Scientist: The binder is a minibinder of 87 residues, and its target is holo-[acyl-carrier-protein] synthase from an Aerophobetes bacterium. It covers a surface built mostly from helices, with a short strand and a loop at the edge. Here are the two starting sequences.

Target: MIKGIGIDMVEVDRLRHIIQRWGERARKRMFTPEELACATSRKQGEFIYLAGRFAAKEAVVKSLGQYTDWSEIEISRQENGSPRVTLKGKTKETARERKVKEILVTLSHTKTYAIAEAVALGENQ

Starting binder: DDEDEEGMKEIYNIYKEVKKLKKDGDSEENKKKIAYLIGSLYILLYIFPGIEVEKLPNISEDTLKVVKKLIKLFKAGVEPKDFVNYL

Folding the sequences together gives this model.
Amino acid sequence: MIKGIGIDMVEVDRLRHIIQRWGERARKRMFTPEELACATSRKQGEFIYLAGRFAAKEAVVKSLGQYTDWSEIEISRQENGSPRVTLKGKTKETARERKVKEILVTLSHTKTYAIAEAVALGENQ
Amino acid sequence: DDEDEEGMKEIYNIYKEVKKLKKDGDSEENKKKIAYLIGSLYILLYIFPGIEVEKLPNISEDTLKVVKKLIKLFKAGVEPKDFVNYL
Repeated sequence: MIKGIGIDMVEVDRLRHIIQRWGERARKRMFTPEELACATSRKQGEFIYLAGRFAAKEAVVKSLGQYTDWSEIEISRQENGSPRVTLKGKTKETARERKVKEILVTLSHTKTYAIAEAVALGENQ
Repeated sequence: DDEDEEGMKEIYNIYKEVKKLKKDGDSEENKKKIAYLIGSLYILLYIFPGIEVEKLPNISEDTLKVVKKLIKLFKAGVEPKDFVNYL
């Protein structure tokens, strides 16, 4: 059963400018250590990668219908290449209260934009 | 800290610029400028949503009032395209 859906799009250059201006504060507020380590290891496309995670996290938030701390959402990569959503802390509690069992995310990008969609799934009635 | 104050001041300055552009008219150029500024403002609110703004010693009351309002809208889930309706 679909409990919610969210979509978001972000300009890569806008995100790059803000991250470069605000440094570690921006990185730590918006991304998990694992996401940052992965982004840094790419050498090229770091900000495209981060924009994808930013868009995915916003889509996840919209699918839950409630503001959450973004550091509590982790977007990782599964063996088949698809993104995986892991929730922590109050965000995990929010998902549990809404009877969300799983959140599916997909994302895509160009050099200019990243877009993501999230579908919150729960128990069937 | 000093970065928190700079963040609040930047949020406030973006707010002021959006208000000025709204007064200047509804040209396509102004609409594009407003959209860009709102998008940047929205990302800044992700960076600074947990700031205890009342504890920042060098923040004017006008800045504090505006930033608190913007944080409230952000936490209520108001989307960027709708922020302009509240400014």

What does that surface offer?

Colleague: Two kinds of chemistry. The target's Arg14, Arg21, Arg25 and Arg29 make much of it positive, while Leu15, Ile18, Trp22, Ala26, Met30, Phe54 and Trp70 offer greasy or aromatic surface. Asp8 and Glu58 add negative charge near one edge. The binder's first helix brings acids towards the arginines, and its second helix lies over the greasy part. Nothing here has been measured at the bench: structures and outcomes alike are computed.

Scientist: The first candidate is Asn85Lys. Asn85 sits on the binder's last helix and has no steady contact with the target. Would this mutation make the binder hold on more firmly?

Colleague: No, the prediction is about as firm as before, so the baseline stays. Lys85 finds no steady partner either, which probably explains why so little changes.

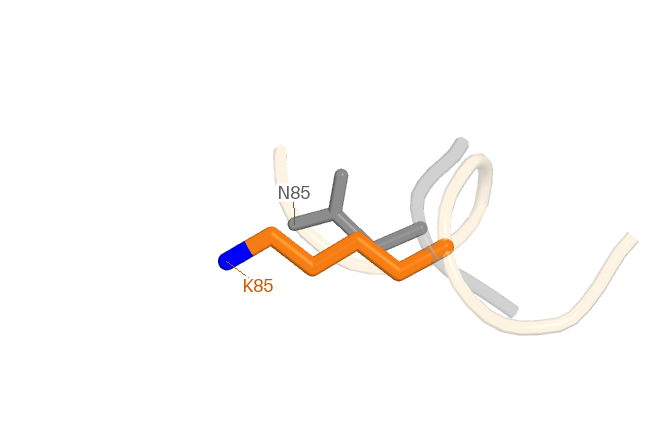
Close-up of Asn85Lys, with the old side chain gray, the new one orange and the target blue; no target residue is close enough to be drawn. Each close-up shows one of several predicted models, with close polar atoms joined by dashes; the text follows the consensus of the predictions, so the two can differ.

Scientist: Next, Tyr42Arg, on the binder's second helix. Tyr42 only grazes the target's Glu58. Is this variant predicted to improve on the baseline?

Colleague: Yes, it is a predicted improvement, and it becomes the new baseline. Arg42 forms a salt bridge with the target's Asp8 and hydrogen-bonds to the backbone of Met9. A positive side chain probably suits this acidic edge better than tyrosine does.

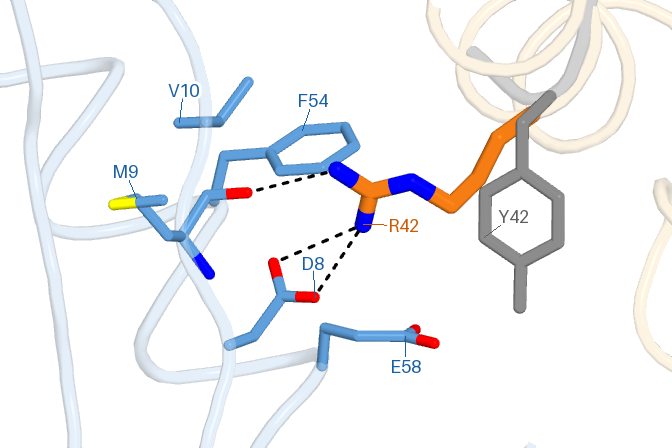
Close-up of Tyr42Arg with the target's Asp8, Met9, Val10, Phe54 and Glu58.

Scientist: One turn along that helix, Tyr46 packs against the target's Met30, Phe54, Glu58, Tyr67 and Trp70, and hydrogen-bonds to Glu58. Does Tyr46His strengthen or weaken the complex?

Colleague: It strengthens it, by prediction, and His46 is carried forward. Histidine keeps the hydrogen bond to Glu58 and all the packing except that on Tyr67. The contacts alone don't explain the gain.

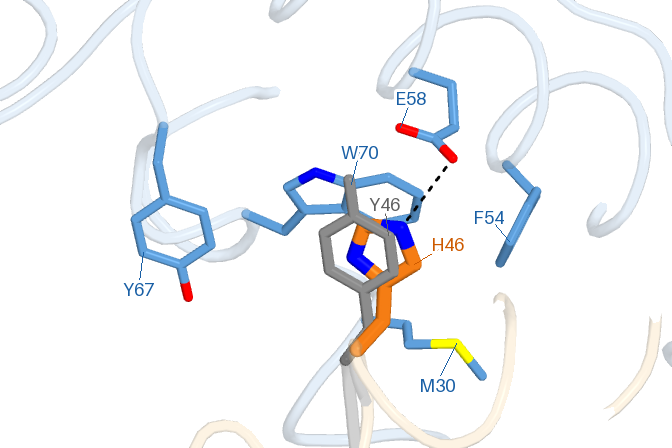
Close-up of Tyr46His with the target's Met30, Phe54, Glu58, Tyr67 and Trp70.

Scientist: What about His46Gln at the same position? Is it better than the baseline?

Colleague: No, it is a predicted step backward, so His46 stays. Gln46 packs only on the target's Met30 and Trp70, with a hydrogen bond to Trp70. Contact with Phe54 and Glu58 is gone, perhaps because glutamine lacks an aromatic ring to lay against this pocket.

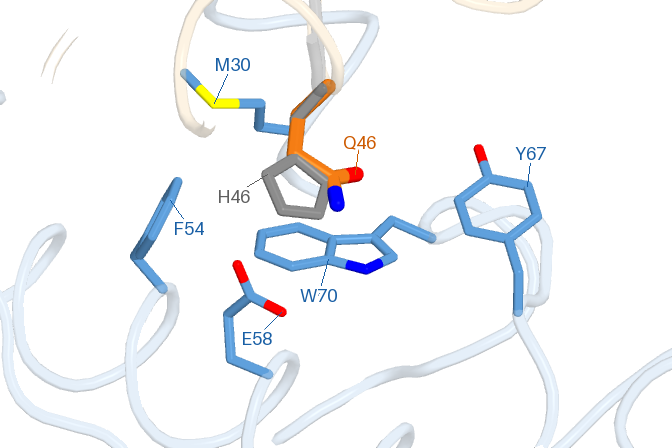
Close-up of His46Gln with the target's Met30, Phe54, Glu58, Tyr67 and Trp70.

Scientist: Now four mutations together: Glu3Asp, Tyr36His, Pro49Phe and Glu79Arg. Glu3 has a salt bridge with the target's Arg25, Tyr36 packs on Arg14 and bonds to it through its own backbone, Pro49 packs on Arg29, and Glu79 is only marginally near Lys62. Would the binder hold on more firmly?

Colleague: No, far less firmly, according to the prediction, and the baseline stands. The model cannot place this variant reliably on the target, so there are no new contacts to interpret. Nor can the loss be assigned to any one of the four.

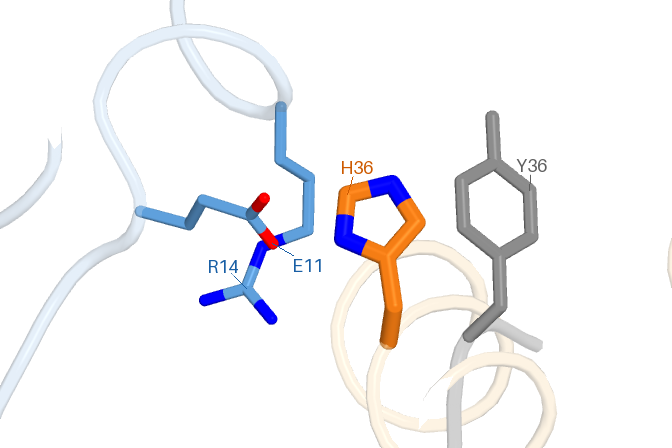
Close-up of Tyr36His with the target's Glu11 and Arg14.

Scientist: Then Ile43Val with Glu79Leu. Ile43 packs on the target's Arg14, Leu15, Ile18, Met30 and Phe54, while Glu79 still has only that marginal contact with Lys62. Is the pair predicted to be an improvement?

Colleague: No, a step backward, and the baseline is kept. Val43 reaches only Ile18, Met30 and Phe54, and Leu79 touches nothing steadily. The binder's Ser40 gains a hydrogen bond to Arg14, but that doesn't rescue the prediction. Valine's smaller side chain may fill the greasy patch less well, though the two mutations aren't separated.

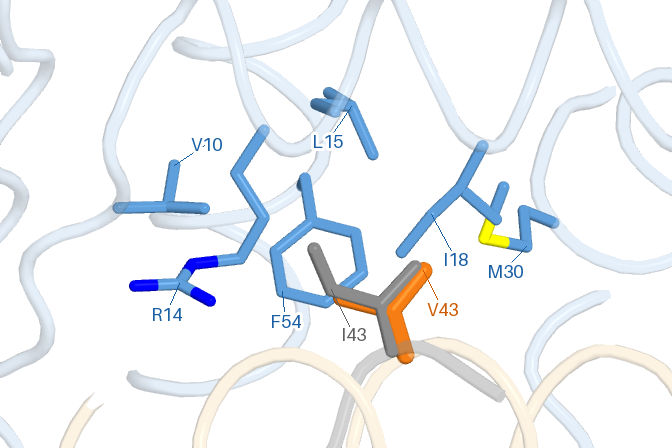
Close-up of Ile43Val with the target's Val10, Arg14, Leu15, Ile18, Met30 and Phe54.

Scientist: Next, Phe48Met and Pro49Glu, where the second helix runs into a loop. Phe48 packs on the target's Trp22 and Arg25, and Pro49 on Arg29. Do they strengthen or weaken the complex?

Colleague: They weaken it in the model, so neither is carried forward. Met48 keeps both of the old contacts. Glu49 leaves Arg29 and instead packs on and hydrogen-bonds to Tyr67. Methionine's lack of an aromatic ring may matter beside Trp22, but the pair can't be untangled.

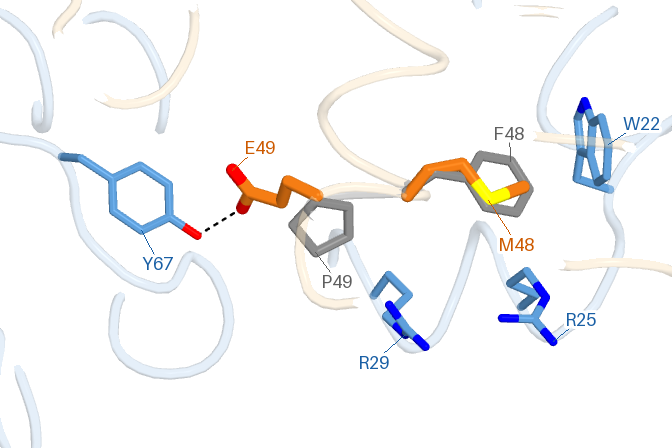
Close-up of Phe48Met and Pro49Glu with the target's Trp22, Arg25, Arg29 and Tyr67.

Scientist: Asp4Glu and Tyr36Arg come together. Asp4 has a salt bridge with the target's Arg25, and Tyr36 packs on Arg14 with a backbone hydrogen bond to it. Does this candidate beat the baseline?

Colleague: Yes, it is predicted to be better, and both mutations join the baseline. Glu4 keeps the salt bridge, and Arg36 keeps both contacts with Arg14. Elsewhere, Ser40 gains a hydrogen bond to Arg14, while His46 stops packing on Glu58 but stays bonded to it. These small shifts don't clearly explain the gain, and credit can't be divided.

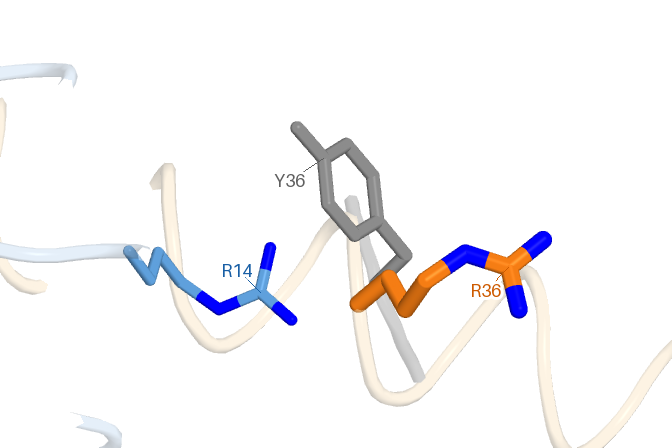
Close-up of Tyr36Arg with the target's Arg14.

Scientist: On the first helix, Glu6 packs on the target's Trp22. Would Glu6Asp give a firmer hold?

Colleague: No, about the same hold is expected, and the baseline stays. Asp6 still packs on Trp22, and the binder's Phe74 now packs on Tyr67. The shorter acid keeps the charge, which may be why little changes.

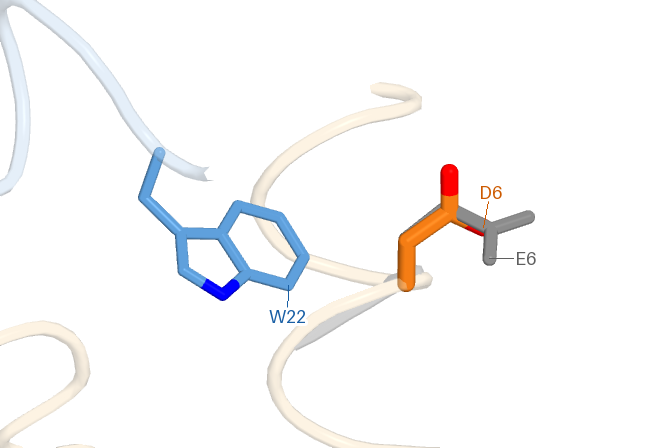
Close-up of Glu6Asp with the target's Trp22.

Scientist: Another group of four: Gly7Arg, His46Phe, Ile47Val and Lys75Leu. Gly7 only brushes the target's Trp22. His46 packs on Met30, Phe54 and Trp70 and bonds to Glu58. Ile47 packs on Trp22, Arg25, Ala26 and Met30, and Lys75 on Tyr67. Is an improvement predicted?

Colleague: No, a large step backward, so the baseline holds. Again the model gives no trustworthy placement, and so no contacts to read. One plausible factor is that Phe46 cannot hydrogen-bond to Glu58, but the group hides each mutation's share.

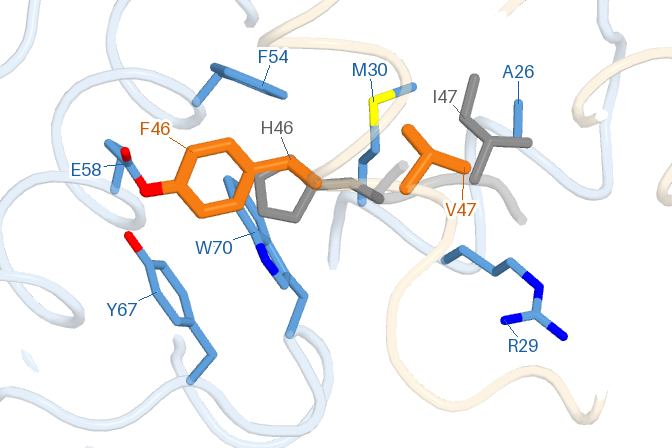
Close-up of His46Phe and Ile47Val with the target's Ala26, Arg29, Met30, Phe54, Glu58, Tyr67 and Trp70.

Scientist: Back in the loop, Pro49Asp is paired with Ile51Val. Pro49 packs on the target's Arg29, and Ile51 has no steady contact. Stronger or weaker?

Colleague: Neither, by prediction, and the baseline is unchanged. Asp49 bonds to Arg29 through its own backbone, and it packs on and hydrogen-bonds to Tyr67. Val51 just reaches Arg25. Glu4 also packs on Arg25 now, and His46 on Glu58. The added contacts bring no predicted gain, and they don't show why.

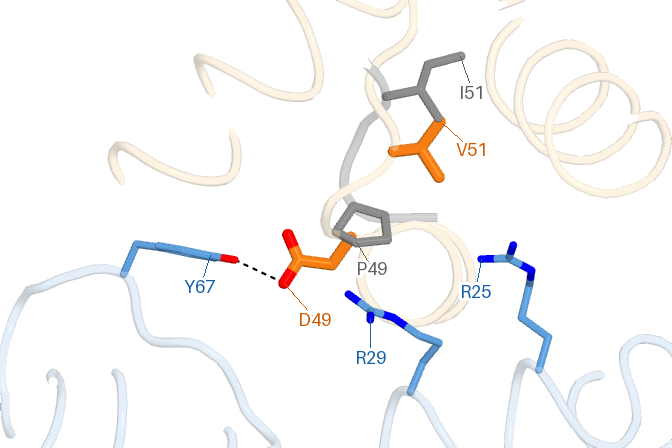
Close-up of Pro49Asp and Ile51Val with the target's Arg25, Arg29 and Tyr67.

Scientist: Here Glu6Asp and Pro49Asp appear together with Leu64Lys and Phe83Leu. Glu6 packs on the target's Trp22 and Pro49 on Arg29; Leu64 and Phe83 touch nothing steadily. Is this better than the baseline?

Colleague: Yes, it is a predicted improvement, and all four mutations are carried forward. Asp49 forms a salt bridge with Arg29 and a hydrogen bond to Tyr67, while Asp6 stays on Trp22. Glu4 adds packing on Arg25. Lys64 and Leu83 remain clear of the target. An acid facing Arg29 makes sense by charge, but the gain belongs to the group.

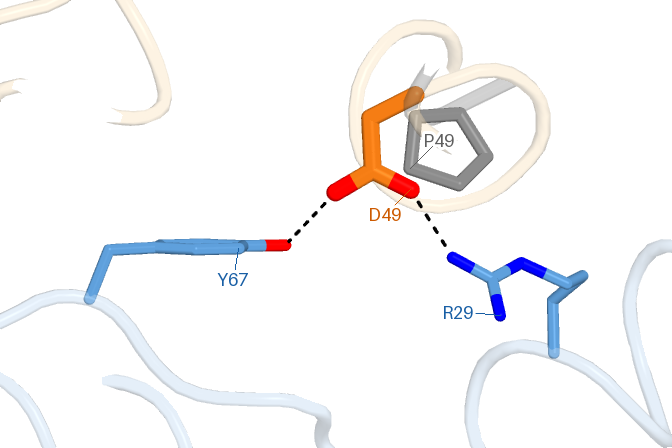
Close-up of Pro49Asp with the target's Arg29 and Tyr67.

Scientist: Now Asp1Lys, Gly39Lys, Ser40Met and Phe74Met. Asp1 has a salt bridge with the target's Arg25, Gly39 lies marginally near Arg14, Ser40 hydrogen-bonds to Arg14, and Phe74 packs on Tyr67. Would the hold be firmer?

Colleague: No, less firm in the prediction, and the baseline stays. Lys39 gains a salt bridge with Asp8, and Arg36 gains one with the target's Glu11. Against that, Lys1 has no steady contact, Met40 hardly reaches Arg14, and Glu10 loses its salt bridge with Arg21. Met74 still packs on Tyr67. Swapping an acid for a lysine near Arg25 probably hurts, though four mutations are mixed here.

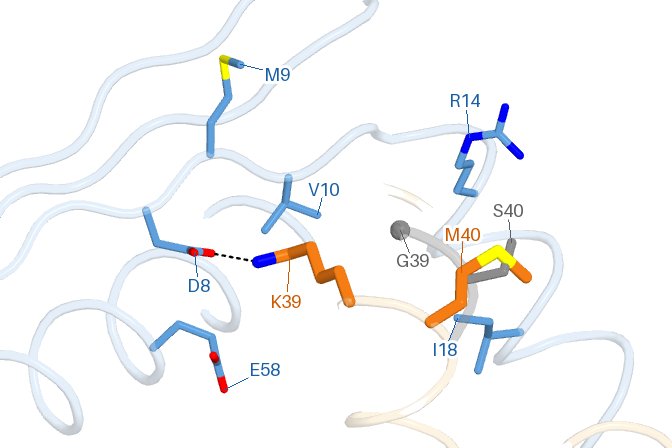
Close-up of Gly39Lys and Ser40Met with the target's Asp8, Met9, Val10, Arg14, Ile18 and Glu58.

Scientist: Glu10Asn stands alone. Glu10, on the first helix, has a salt bridge with the target's Arg21. Is this variant predicted to improve on the baseline?

Colleague: No, it is a large step backward, and Glu10 stays. Asn10 packs on Trp22 instead, and the binder's Asp1 also loses its salt bridge with Arg25. Arg36 picks up the target's Glu11, which is not enough. Asparagine has no charge to pair with Arg21, the likeliest reason.

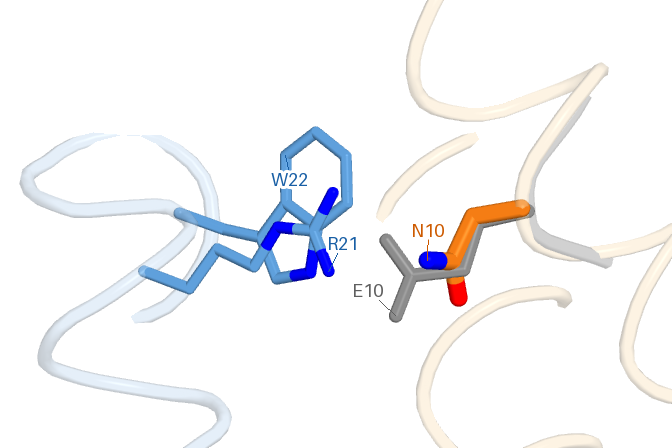
Close-up of Glu10Asn with the target's Arg21 and Trp22.

Scientist: Next, Glu4Gln, Leu44Phe, Ile47Phe and Asp49Leu. Glu4 packs on and forms a salt bridge with the target's Arg25. Leu44 packs on Trp22, Ile47 on Trp22, Arg25, Ala26 and Met30, and Asp49 pairs with Arg29 and Tyr67. Strengthened or weakened?

Colleague: Greatly weakened, the model suggests, so the baseline stands. No reliable placement emerges, and contacts can't be compared. Two acids facing arginines are lost at once, a likely part of the trouble, but the larger Phe44 and Phe47 are not tested separately.

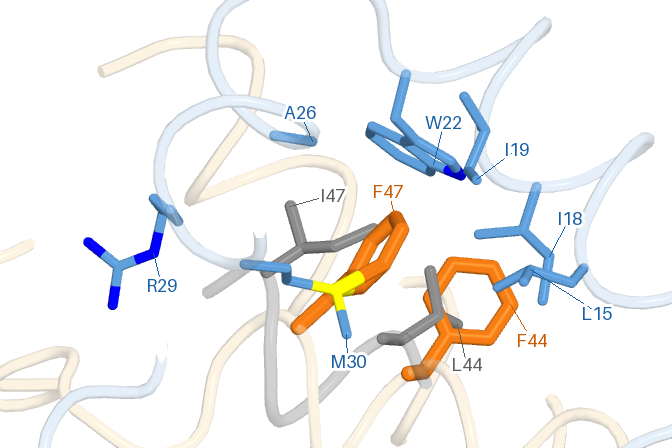
Close-up of Ile47Phe and Leu44Phe with the target's Leu15, Ile18, Ile19, Trp22, Ala26, Arg29 and Met30.

Scientist: Arg42His returns to position 42. Arg42 now has salt bridges with the target's Asp8 and Glu58, a hydrogen bond to the backbone of Met9, and packing on Phe54. Is histidine better?

Colleague: No, it is a predicted step backward, and Arg42 is kept. His42 packs on Phe54 and Glu58 and hydrogen-bonds to Glu58, but loses Asp8 and Met9. Histidine is shorter and less reliably charged, which fits the loss.

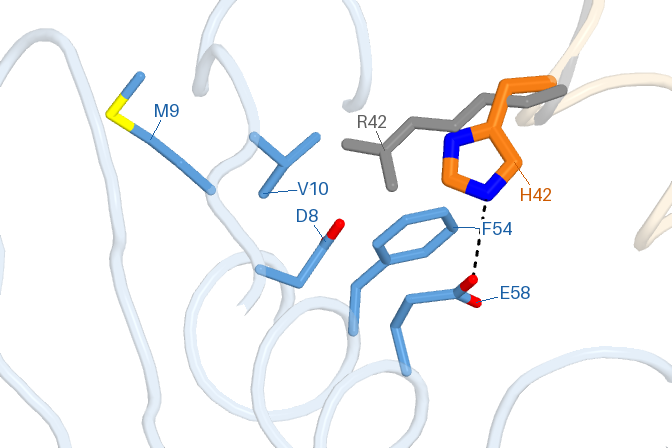
Close-up of Arg42His with the target's Asp8, Met9, Val10, Phe54 and Glu58.

Scientist: Gly7Lys is tried alone, where Gly7 only brushes the target's Trp22. Would the binder hold on more firmly?

Colleague: No, far less firmly, by prediction, and Gly7 stays. Lys7 does pack on Trp22, but it brings positive charge close to Arg25. Ile47 loses its packing on Arg25, Phe48 on Trp22 and Ile43 on Met30. Repulsion between like charges is the probable cause.

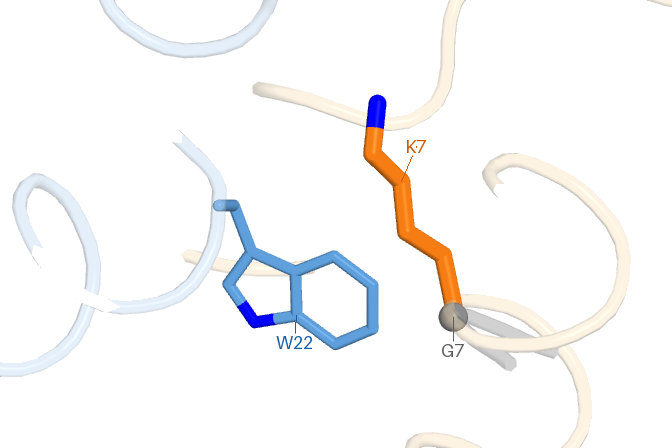
Close-up of Gly7Lys with the target's Trp22.

Scientist: Glu4Gln comes back, now with Ile47Glu. Glu4 packs on and pairs with the target's Arg25, and Ile47 packs on Trp22, Arg25, Ala26 and Met30. Is an improvement predicted?

Colleague: No, a large step backward, leaving the baseline in place. Gln4 barely reaches Arg25. Glu47 hydrogen-bonds to the backbone of Ala26 and, through its own backbone, to Arg25, but leaves Met30. Asp1 and Glu3 lose their salt bridges with Arg25, and Asp6 its packing on Trp22. A charged residue probably suits this greasy spot poorly, though Glu4Gln may share the blame.

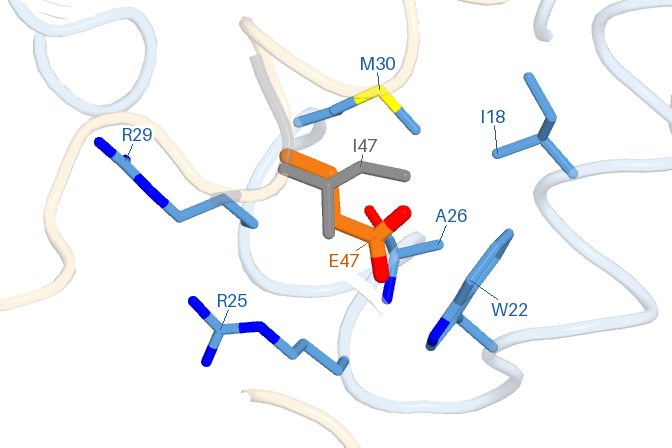
Close-up of Ile47Glu with the target's Ile18, Trp22, Arg25, Ala26, Arg29 and Met30.

Scientist: And Leu44Val? Leu44 packs on the target's Trp22. Does it strengthen or weaken the complex?

Colleague: Neither, in the prediction, so Leu44 stays. Val44 packs on Ile18 instead, and Asp49 adds packing on Tyr67. One greasy contact replaces another, which may explain the balance.

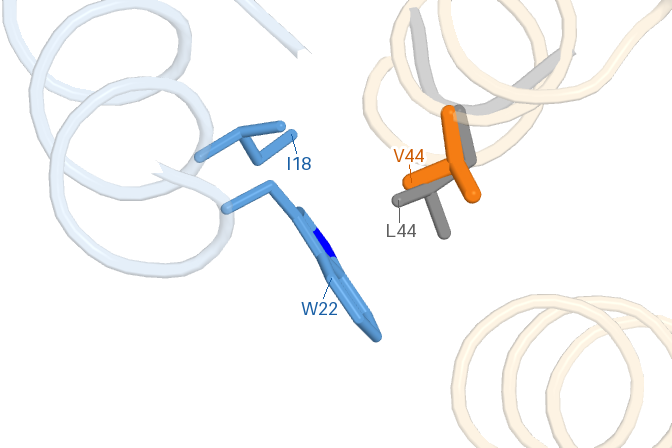
Close-up of Leu44Val with the target's Ile18 and Trp22.

Scientist: Which design is the overall best?

Colleague: The one carrying Asp4Glu, Glu6Asp, Tyr36Arg, Tyr42Arg, Tyr46His, Pro49Asp, Leu64Lys and Phe83Leu. It is predicted to be far better than the start, with a confidently modelled interface.

Final binder: DDEEEDGMKEIYNIYKEVKKLKKDGDSEENKKKIARLIGSLRILLHIFDGIEVEKLPNISEDTKKVVKKLIKLFKAGVEPKDLVNYL

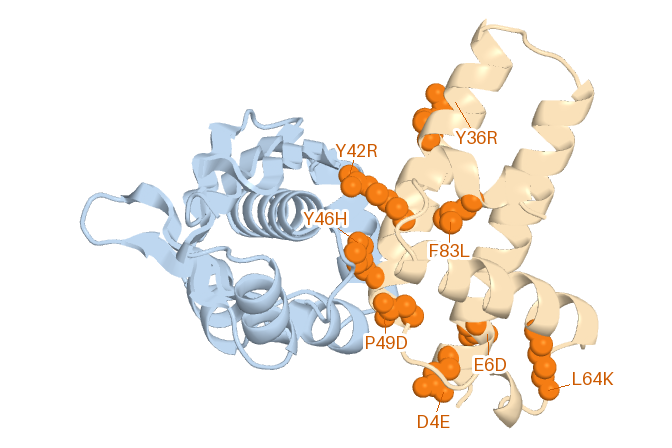
The whole final complex, with the target pale blue, the binder pale orange and the side chains that differ from the start shown as orange spheres.

Scientist: So what does this target want from a binder?

Colleague: The predictions favor acids on the first helix, facing the target's arginines. Glu10 opposite Arg21 has the clearest support, since losing its charge alone is costly. Asp1, Glu3 and Glu4 all pair with Arg25, but changes there were only tested in groups. Position 6 accepts either acid. Position 7 should avoid lysine, and probably arginine too.

On the second helix, position 42 favors arginine, which reaches Asp8 and Glu58; tyrosine and histidine both do worse. Position 46 favors histidine over tyrosine or glutamine. Positions 43 and 47 appear to want isoleucine, and position 48 phenylalanine, though their alternatives always came with other mutations. Position 44 takes leucine or valine equally well.

In the loop, Asp49 suits Arg29 and Tyr67, yet its own contribution is unproven. Above all, the predictions warn against positive charge near Arg25 and against giving up the acid that faces Arg21.